Designing a minibinder against bacterioferritin

A phenylalanine juts from a helix of bacterioferritin, a bacterial iron-storage protein, into the middle of the site studied here. Both helices of the starting 65-residue minibinder meet its ring.

Target sequence: MKGNKQIIALLNSVLGIELVAINQYFLHARMYKNWGLDKLNKADYKLSIEKMKQADGLIERILFLEGLPNLQDLGRIQIGEHATEMLQANMDLEYVSRKALQSLIEESEKLQDYISRDLAEDLLENVEEQIDWIESQQYIIDHAGLENYLQSMMA

Starting binder sequence: SEQSEFLKEYLEFWSNLLKEFAGSDNEITISFETSKGEIVTVKGDAGDVDEIFSKFFEFIRRLAS

Predicted starting complex, target first:
């Protein structure tokens, strides 16, 4: 089915953010593993896998609309060097995703592309859940102290 | 193990994606920025996924040390 060029472009914009997120969460998960922070390792590797599944769904939609997935012009992976920085880097990336998804939802609604809208709404729900989880971690760090938080994140 | 399954899924995702949508003579560039503003770049051929990820894992090892 020939899709709208603007919808394909927005789907590709979200896909590019997902591909960065796959790598950023994977990298942070491996770093947490090496430091013995098993709970943070598991949280981040689950997110990397979730982003892979979301990317597959976006690719399928782009191909159905007779578009091409864009693997070029990927954004830079932001690497934190400590848990506080890594949580903030992930939060910043989720807010970039949130903004792109809101644009895709708005334009899909306008163009009556309800399937692309529904896909983007599902992804947005996951993004908001992750933002809320990161905010909870940042709250715990701010109020319990970093050392206590890190101890609670060890196996 | 869980970590083995995670790594396998990650490598399979990228291998399949690059094989399907990247040309054999394409160079893949992955760039990282640290909180201190240091930029690290890993380059390799899209057809040699193992080489790209070997360099990537070496970089992870240095950051975690």
């Amino acid at each position: 089915m020939k899709g709208n060029k603007q919808i394909i472009a927005l789907l590709n914009s979200v896909l590019g953010i997902e591909l960065v997120a796959i790598n950023q969460y994977f990298l942070h998960a491996r770093m947490y593993k090496n430091w013995g922070l098993d709970k943070l390792n598991k949280a981040d590797y689950k997110l990397s896998i979730e982003k892979m599944k979301q990317a597959d769904g976006l690719i399928e939609r782009i191909l159905f609309l007779e578009g091409l997935p864009n693997l070029q012009d990927l954004g830079r992976i932001q690497i934190g060097e400590h848990a506080t920085e890594m949580l903030q880097a992930n939060m910043d990336l989720e807010y970039v995703s949130r903004k792109a998804l809101q644009s895709l939802i708005e334009e899909s609604e306008k163009l009556q592309d309800y399937i692309s809208r529904d896909l983007a709404e599902d992804l947005l729900e996951n993004v908001e859940e992750q933002i809320d989880w990161i905010e909870s971690q940042q709250y715990i760090i701010d109020h319990a102290g970093l050392e206590n938080y890190l101890q609670s994140m060890m196996a | 193990s869980e970590q083995s399954e995670f790594l396998k899924e990650y490598l399979e995702f990228w291998s399949n994606l690059l094989k399907e949508f990247a040309g054999s003579d394409n160079e893949i560039t992955i760039s990282f920025e640290t909180s201190k503003g240091e930029i690290v770049t890993v380059k390799g051929d899209a057809g040699d996924v193992d080489e790209i990820f070997s360099k990537f894992f070496e970089f992870i090892r240095r950051l975690a040390s």

That residue is target F26. The binder's first helix lies along the surrounding target helices, while its first strand pairs with target I77 and I79. Each design applies several swaps to the current lead, initially the starting binder, and is judged against it. All structures and binding effects here are computed, not measured.

Design 1. Is binding to the target worse or better with E33I/T34Y/F59W?

Prediction: Worse. In the binder's first strand, I33 keeps the backbone pairing but cannot form glutamate's salt bridge with target R76. Binder Y34 gains a hydrogen bond to target E81, which loses its salt bridge with binder K36. W59, in the binder's second helix, makes no lasting contact. The lost charge pairs may explain the decline.

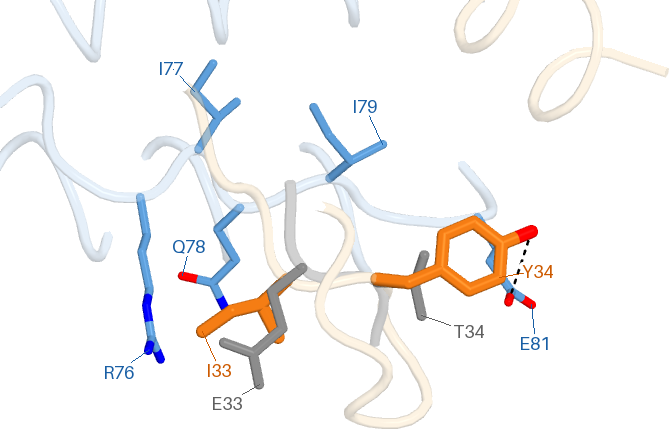
E33I and T34Y near target R76 and E81, with old side chains gray, new ones orange and target residues blue. Dashes in these pictures mark polar contacts in a single prediction; only those that persist from model to model count as bonds in the text.

Design 2. What's the binding verdict on E2W/F21E/F56M?

Prediction: Unfavorable, with weaker binding. Binder F21 ends the first helix in a hydrophobic patch of target I59, L63, P69 and L71. Glutamate reaches only L71, and its charge probably suits the patch poorly. Binder W2 also gives up a salt bridge with target K42, and binder M56 loses touch with target F26.

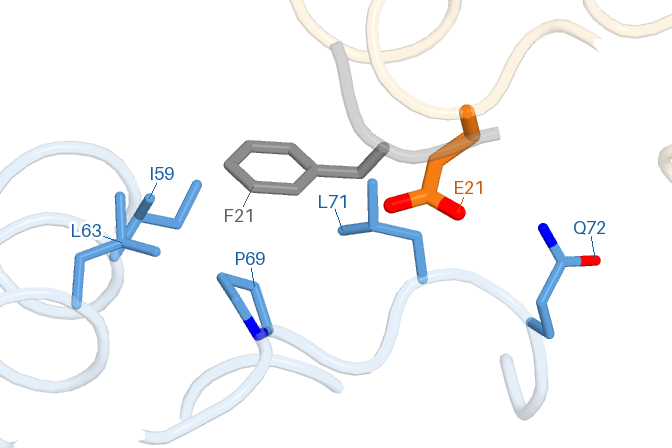
F21E beside target I59, L63, P69 and L71.

Design 3. Should I expect F6M/F21I/E33Y to boost binding?

Prediction: No, expect a decline. In the first helix, binder F6 nestles among target F26, A29, Y45, S48 and I49, whereas methionine meets only Y45. Binder I21 retains only target L71, suggesting that this patch needs reach as well as hydrophobicity. Binder Y33 adds contact with target Q78 but forfeits the salt bridge to R76.

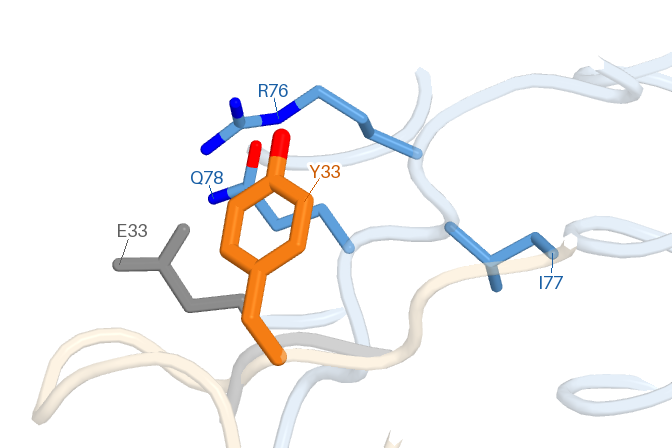
E33Y beside target R76, I77 and Q78.

Design 4. Is binding worse or better with E2P/F13Y/I30V?

Prediction: Worse. Midway along the first helix, binder Y13 gains a hydrogen bond to target D56 but leaves L19 and A55, perhaps a poor trade for nonpolar contact. Binder P2 lets go of target K42 and Y45. On the first strand, binder V30 newly touches target L74, without rescuing the set.

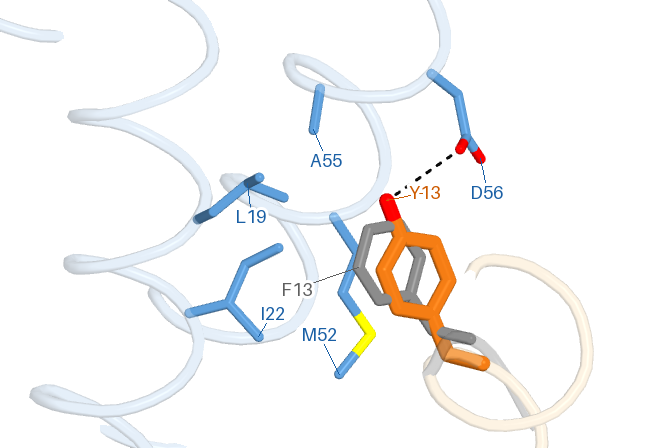
F13Y among target L19, I22, M52, A55 and D56.

Design 5. What's the binding verdict on E2L/Q3W/A64V?

Prediction: Unfavorable, as binding weakens. Binder W3 spreads across target F26, R30, K33 and Y45, but the hydrogen bond to target N41 goes. Binder L2 cannot form the salt bridge with target K42, and V64, ending the binder's second helix, loses a backbone hydrogen bond to target W35. The added nonpolar surface apparently does not repay these polar losses.

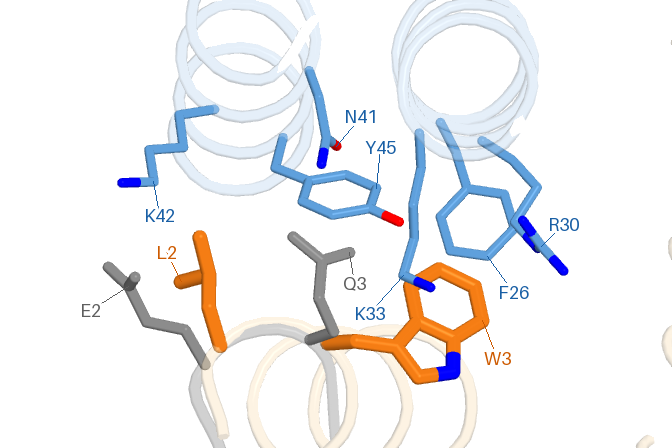
Q3W and E2L near target F26, R30, K33, K42 and Y45.

Design 6. Should I expect Q3L/E9T/Y10W to boost binding?

Prediction: No, expect a steep decline. In the current lead, binder Y10 lies among target I22, F26 and M52 and hydrogen-bonds to N23. Binder Q3 bonds to target N41, while binder E9 only grazes the surface. The altered binder cannot be placed reliably, so there are no new contacts to explain the drop.

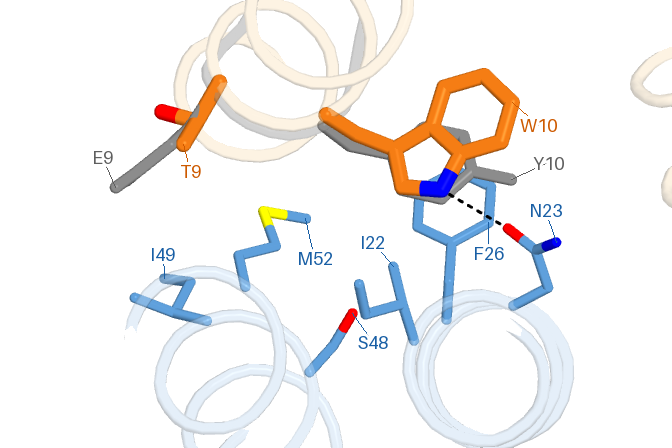
Y10W and E9T with target I22, N23, F26, I49 and M52.

Design 7. Is binding to the target worse or better with F6E/F56L/F57L?

Prediction: Much better. All three replaced rings touch target F26 in the starting binder. Now binder E6 meets only target Y45, and in the second helix binder L56 has no stable contact while L57 stays on target F26. Further along, binder I60 gains target M31 and I79, and binder A64 settles against target W35. Less crowding around F26 may let this helix seat better, though no single swap can take the credit. This design becomes the current lead, and all three swaps carry forward.

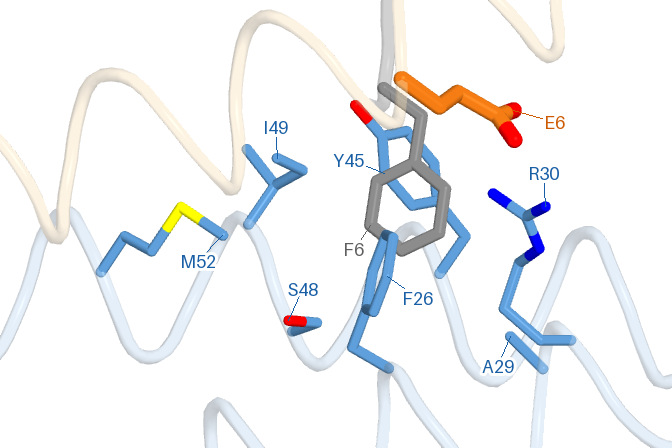
F6E near target F26, A29, Y45, S48 and I49.

Design 8. What's the binding verdict on Y10W/F13Y/E27T?

Prediction: Strongly unfavorable, with much weaker binding. Binder W10 hydrogen-bonds to target S48 instead of N23, and binder Y13 leaves target L19, I22 and A55 for I49 and K53. Binder L17 loses target L71, suggesting that the first helix slides out of position. T27, on the binder's first strand, stays out of the interface.

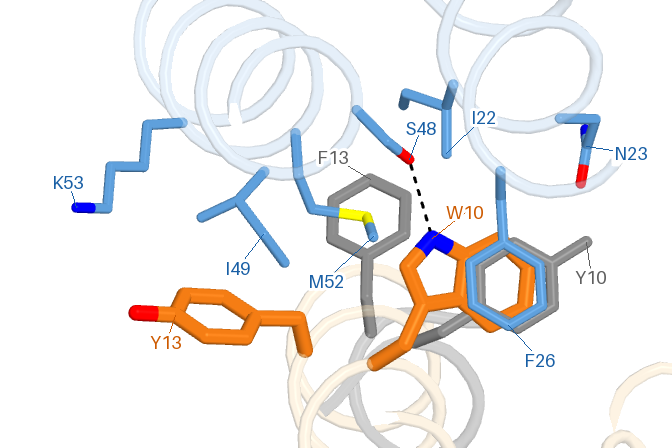
Y10W and F13Y among target N23, F26, S48, M52 and K53.

Design 9. Should I expect F32Y/E33D/A64M to boost binding?

Prediction: No, expect a large decline. No dependable bound arrangement emerges, so any explanation is tentative. Binder Y32 adds a hydroxyl where phenylalanine rests on target I77 and I79, binder D33 has less reach toward target R76, and binder M64 adds bulk where alanine sits against target M31, N34 and W35.

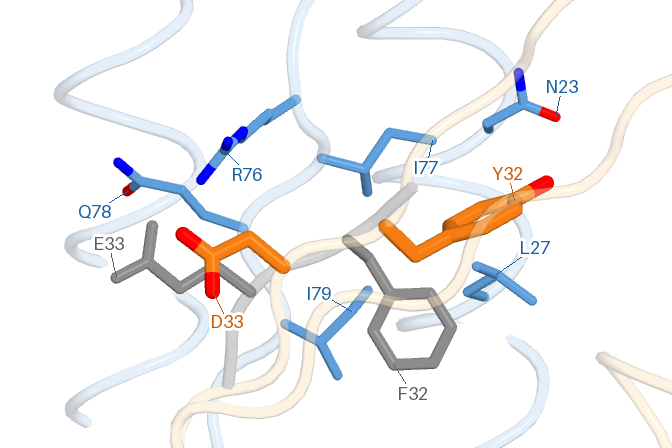
E33D and F32Y with target R76, I77, Q78 and I79.

Design 10. Is binding worse or better with F13A/F21E/F32I?

Prediction: Much worse. Binder A13 keeps target M52 but loses L19, I22 and A55, while binder E21 loses target I59 and L63. Binder I32 still meets target I77 and I79 and adds L27, so removing the two rings from the first helix is the likelier cause.

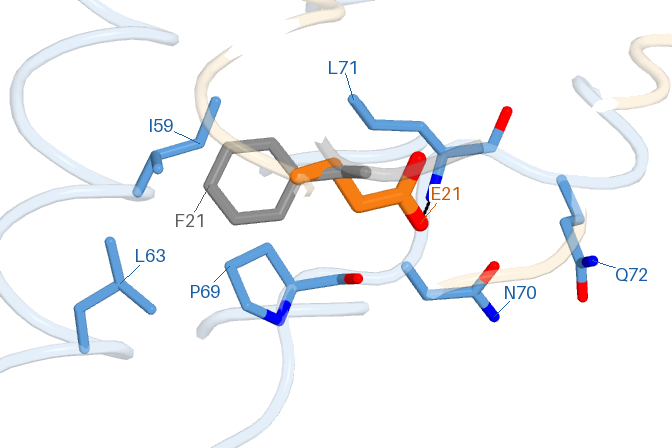
F21E near target I59, L63, P69 and L71.

Design 11. What's the binding verdict on Y10F/S35Y/S65H?

Prediction: Unfavorable, meaning weaker binding. Binder F10 keeps tyrosine's neighbors but lacks the hydroxyl to bond with target N23. In the loop after the first strand, binder Y35 lies against target E85, Q88 and A89 but drops serine's hydrogen bonds to E81 and E85. The binder's terminal H65 finds no regular partner. The lost hydrogen bonds plausibly account for the result.

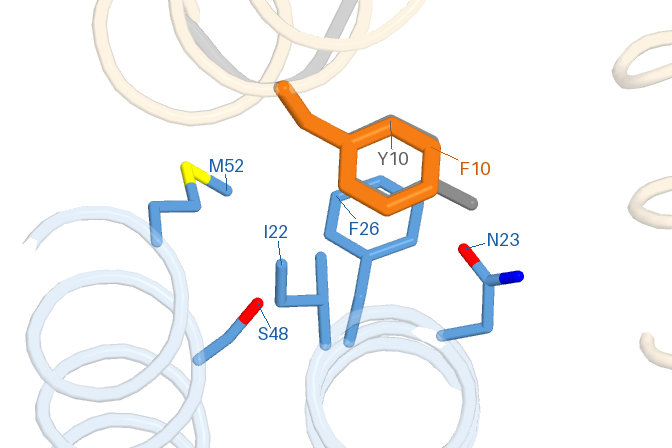
Y10F among target I22, N23, F26 and M52.

Design 12. Should I expect F13E/L17G/K36L to boost binding?

Prediction: No, expect a sharp decline. The binder has no trustworthy placement, leaving only the old contacts as clues. Binder E13 would bring charge to target L19, I22 and M52. Binder G17 removes a side chain that touches target L19 and L71 and may loosen the helix, while binder L36 cannot form the loop's salt bridge with target E81.

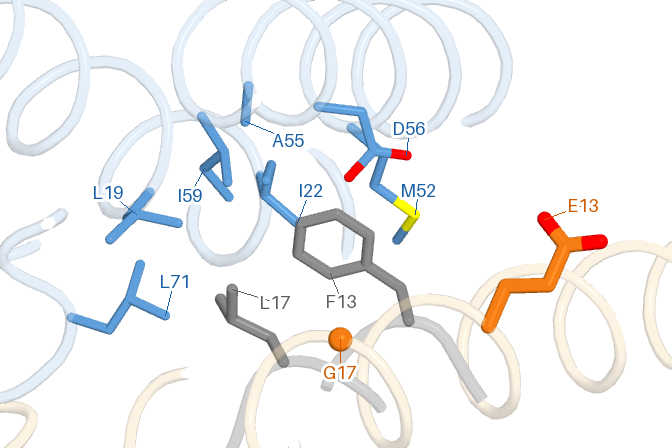
F13E and L17G with target L19, I22, M52 and L71.

Design 13. Is binding to the target worse or better with Y10W/K36R/A64T?

Prediction: Worse. Binder W10 keeps the hydrogen bond to target N23 but loses I22, and binder L57 leaves target F26. Binder R36 preserves the salt bridge with target E81, and binder T64 still bonds to target N34 and W35. These modest changes do not clearly explain the decline.

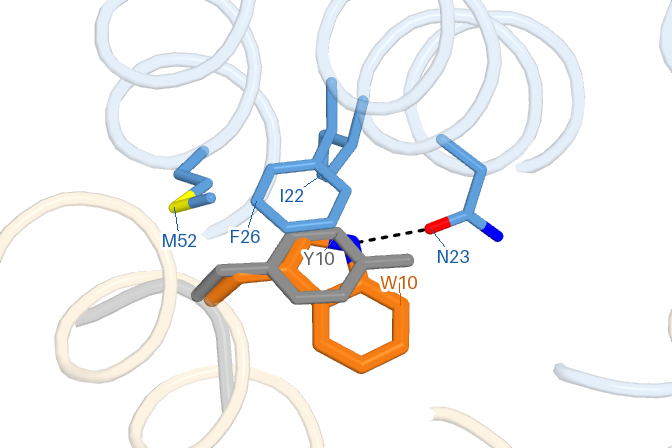
Y10W beside target I22, N23, F26 and M52.

Design 14. What's the binding verdict on E9T/W14M/A64V?

Prediction: Unfavorable, with binding reduced. In the first helix, binder T9 loses a hydrogen bond to target Y45, and binder M14 gives up tryptophan's contact with target L19 and its bond to N23. Binder V64 loses backbone hydrogen bonds to target N34 and W35. Each swap removes a polar link, so any could contribute.

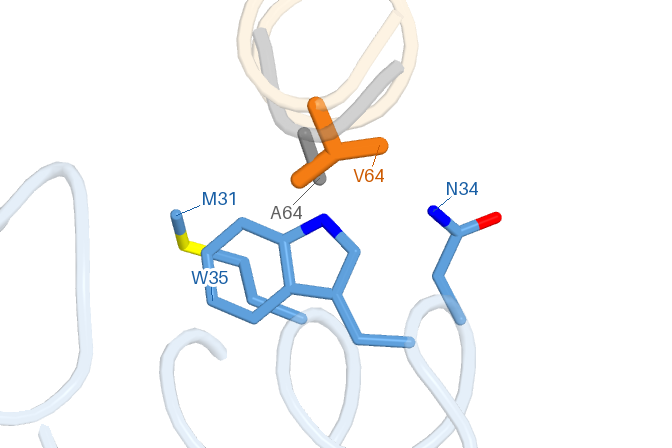
A64V beside target M31, N34 and W35.

Design 15. Should I expect L7E/Y10W/A22L to boost binding?

Prediction: Yes, a boost is likely. In the loop after the first helix, binder L22 rests on target L71 and Q72, where alanine hardly reaches. Binder W10 bonds to target N23 and trades I22 for L27, while binder E7 largely withdraws from target F26. Since Y10W also appears in designs predicted to bind more weakly, the new loop contact is a tempting explanation, but no swap is tested alone. All three carry forward into the current lead.

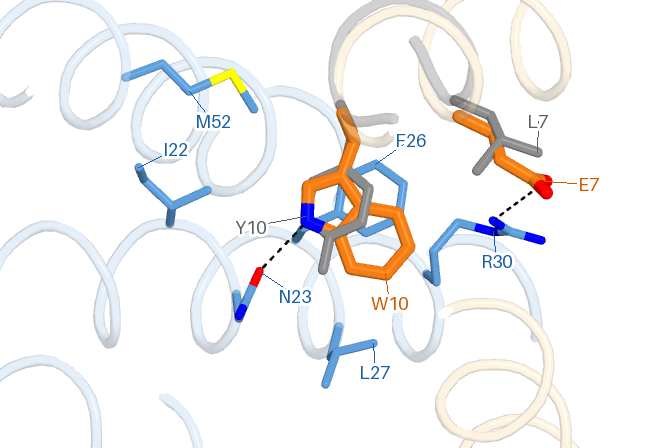
Y10W and L7E near target N23, F26, L27, R30 and M52.

Design 16. Is binding worse or better with W14M/K36R/I39V?

Prediction: Much worse. Binder M14 leaves target L19 and N23 for I22 and M52. Binder W10 also loses its bond to target N23, and binder E9 loses target Y45 and I49. Binder R36 and second-strand V39 keep their contacts with target E81 and R76 respectively, making W14M the main suspect.

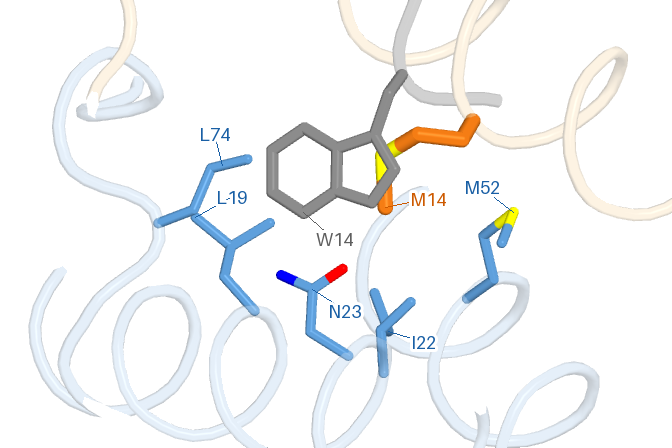
W14M among target L19, I22, N23, M52 and L74.

The best design overall is design 15, which carries F6E/L7E/Y10W/A22L/F56L/F57L. It is predicted to bind much better than the starting binder, and its interface is modelled with confidence.

Final binder sequence: SEQSEEEKEWLEFWSNLLKEFLGSDNEITISFETSKGEIVTVKGDAGDVDEIFSKLLEFIRRLAS

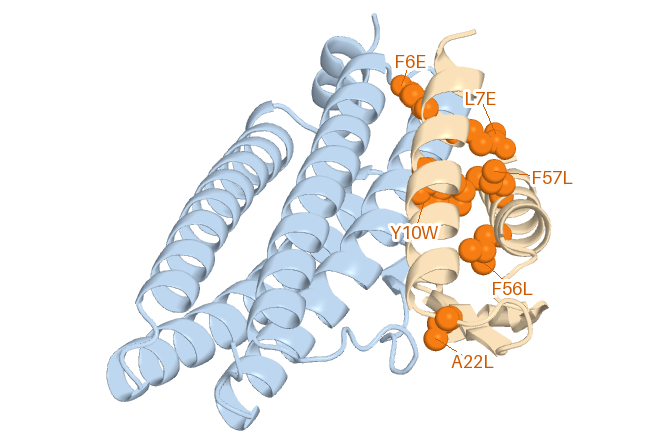
The final complex, with the target pale blue, the binder pale orange and side chains that differ from the start as orange spheres.

For this target, the predictions favor a first helix with phenylalanine at binder positions 13 and 21, covering the hydrophobic patches around target I22 and L63, and leucine at 17 and 22 against target L71. Binder positions 10 and 14 suit aromatic side chains that can hydrogen-bond to target N23, while binder E9 bonds to target Y45.

They also favor backbone pairing with target I77 and I79, supported by binder F32, with binder E33 facing target R76 and binder S35 and K36 engaging target E81. The second helix does best with isoleucine at 60 and a small alanine at 64, near target M31. Since the swaps come in sets, the cautions are inferences: avoid crowding target F26 with rings, putting charge or smaller side chains at binder positions 13 and 21, and trading salt bridges or hydrogen bonds for bulk.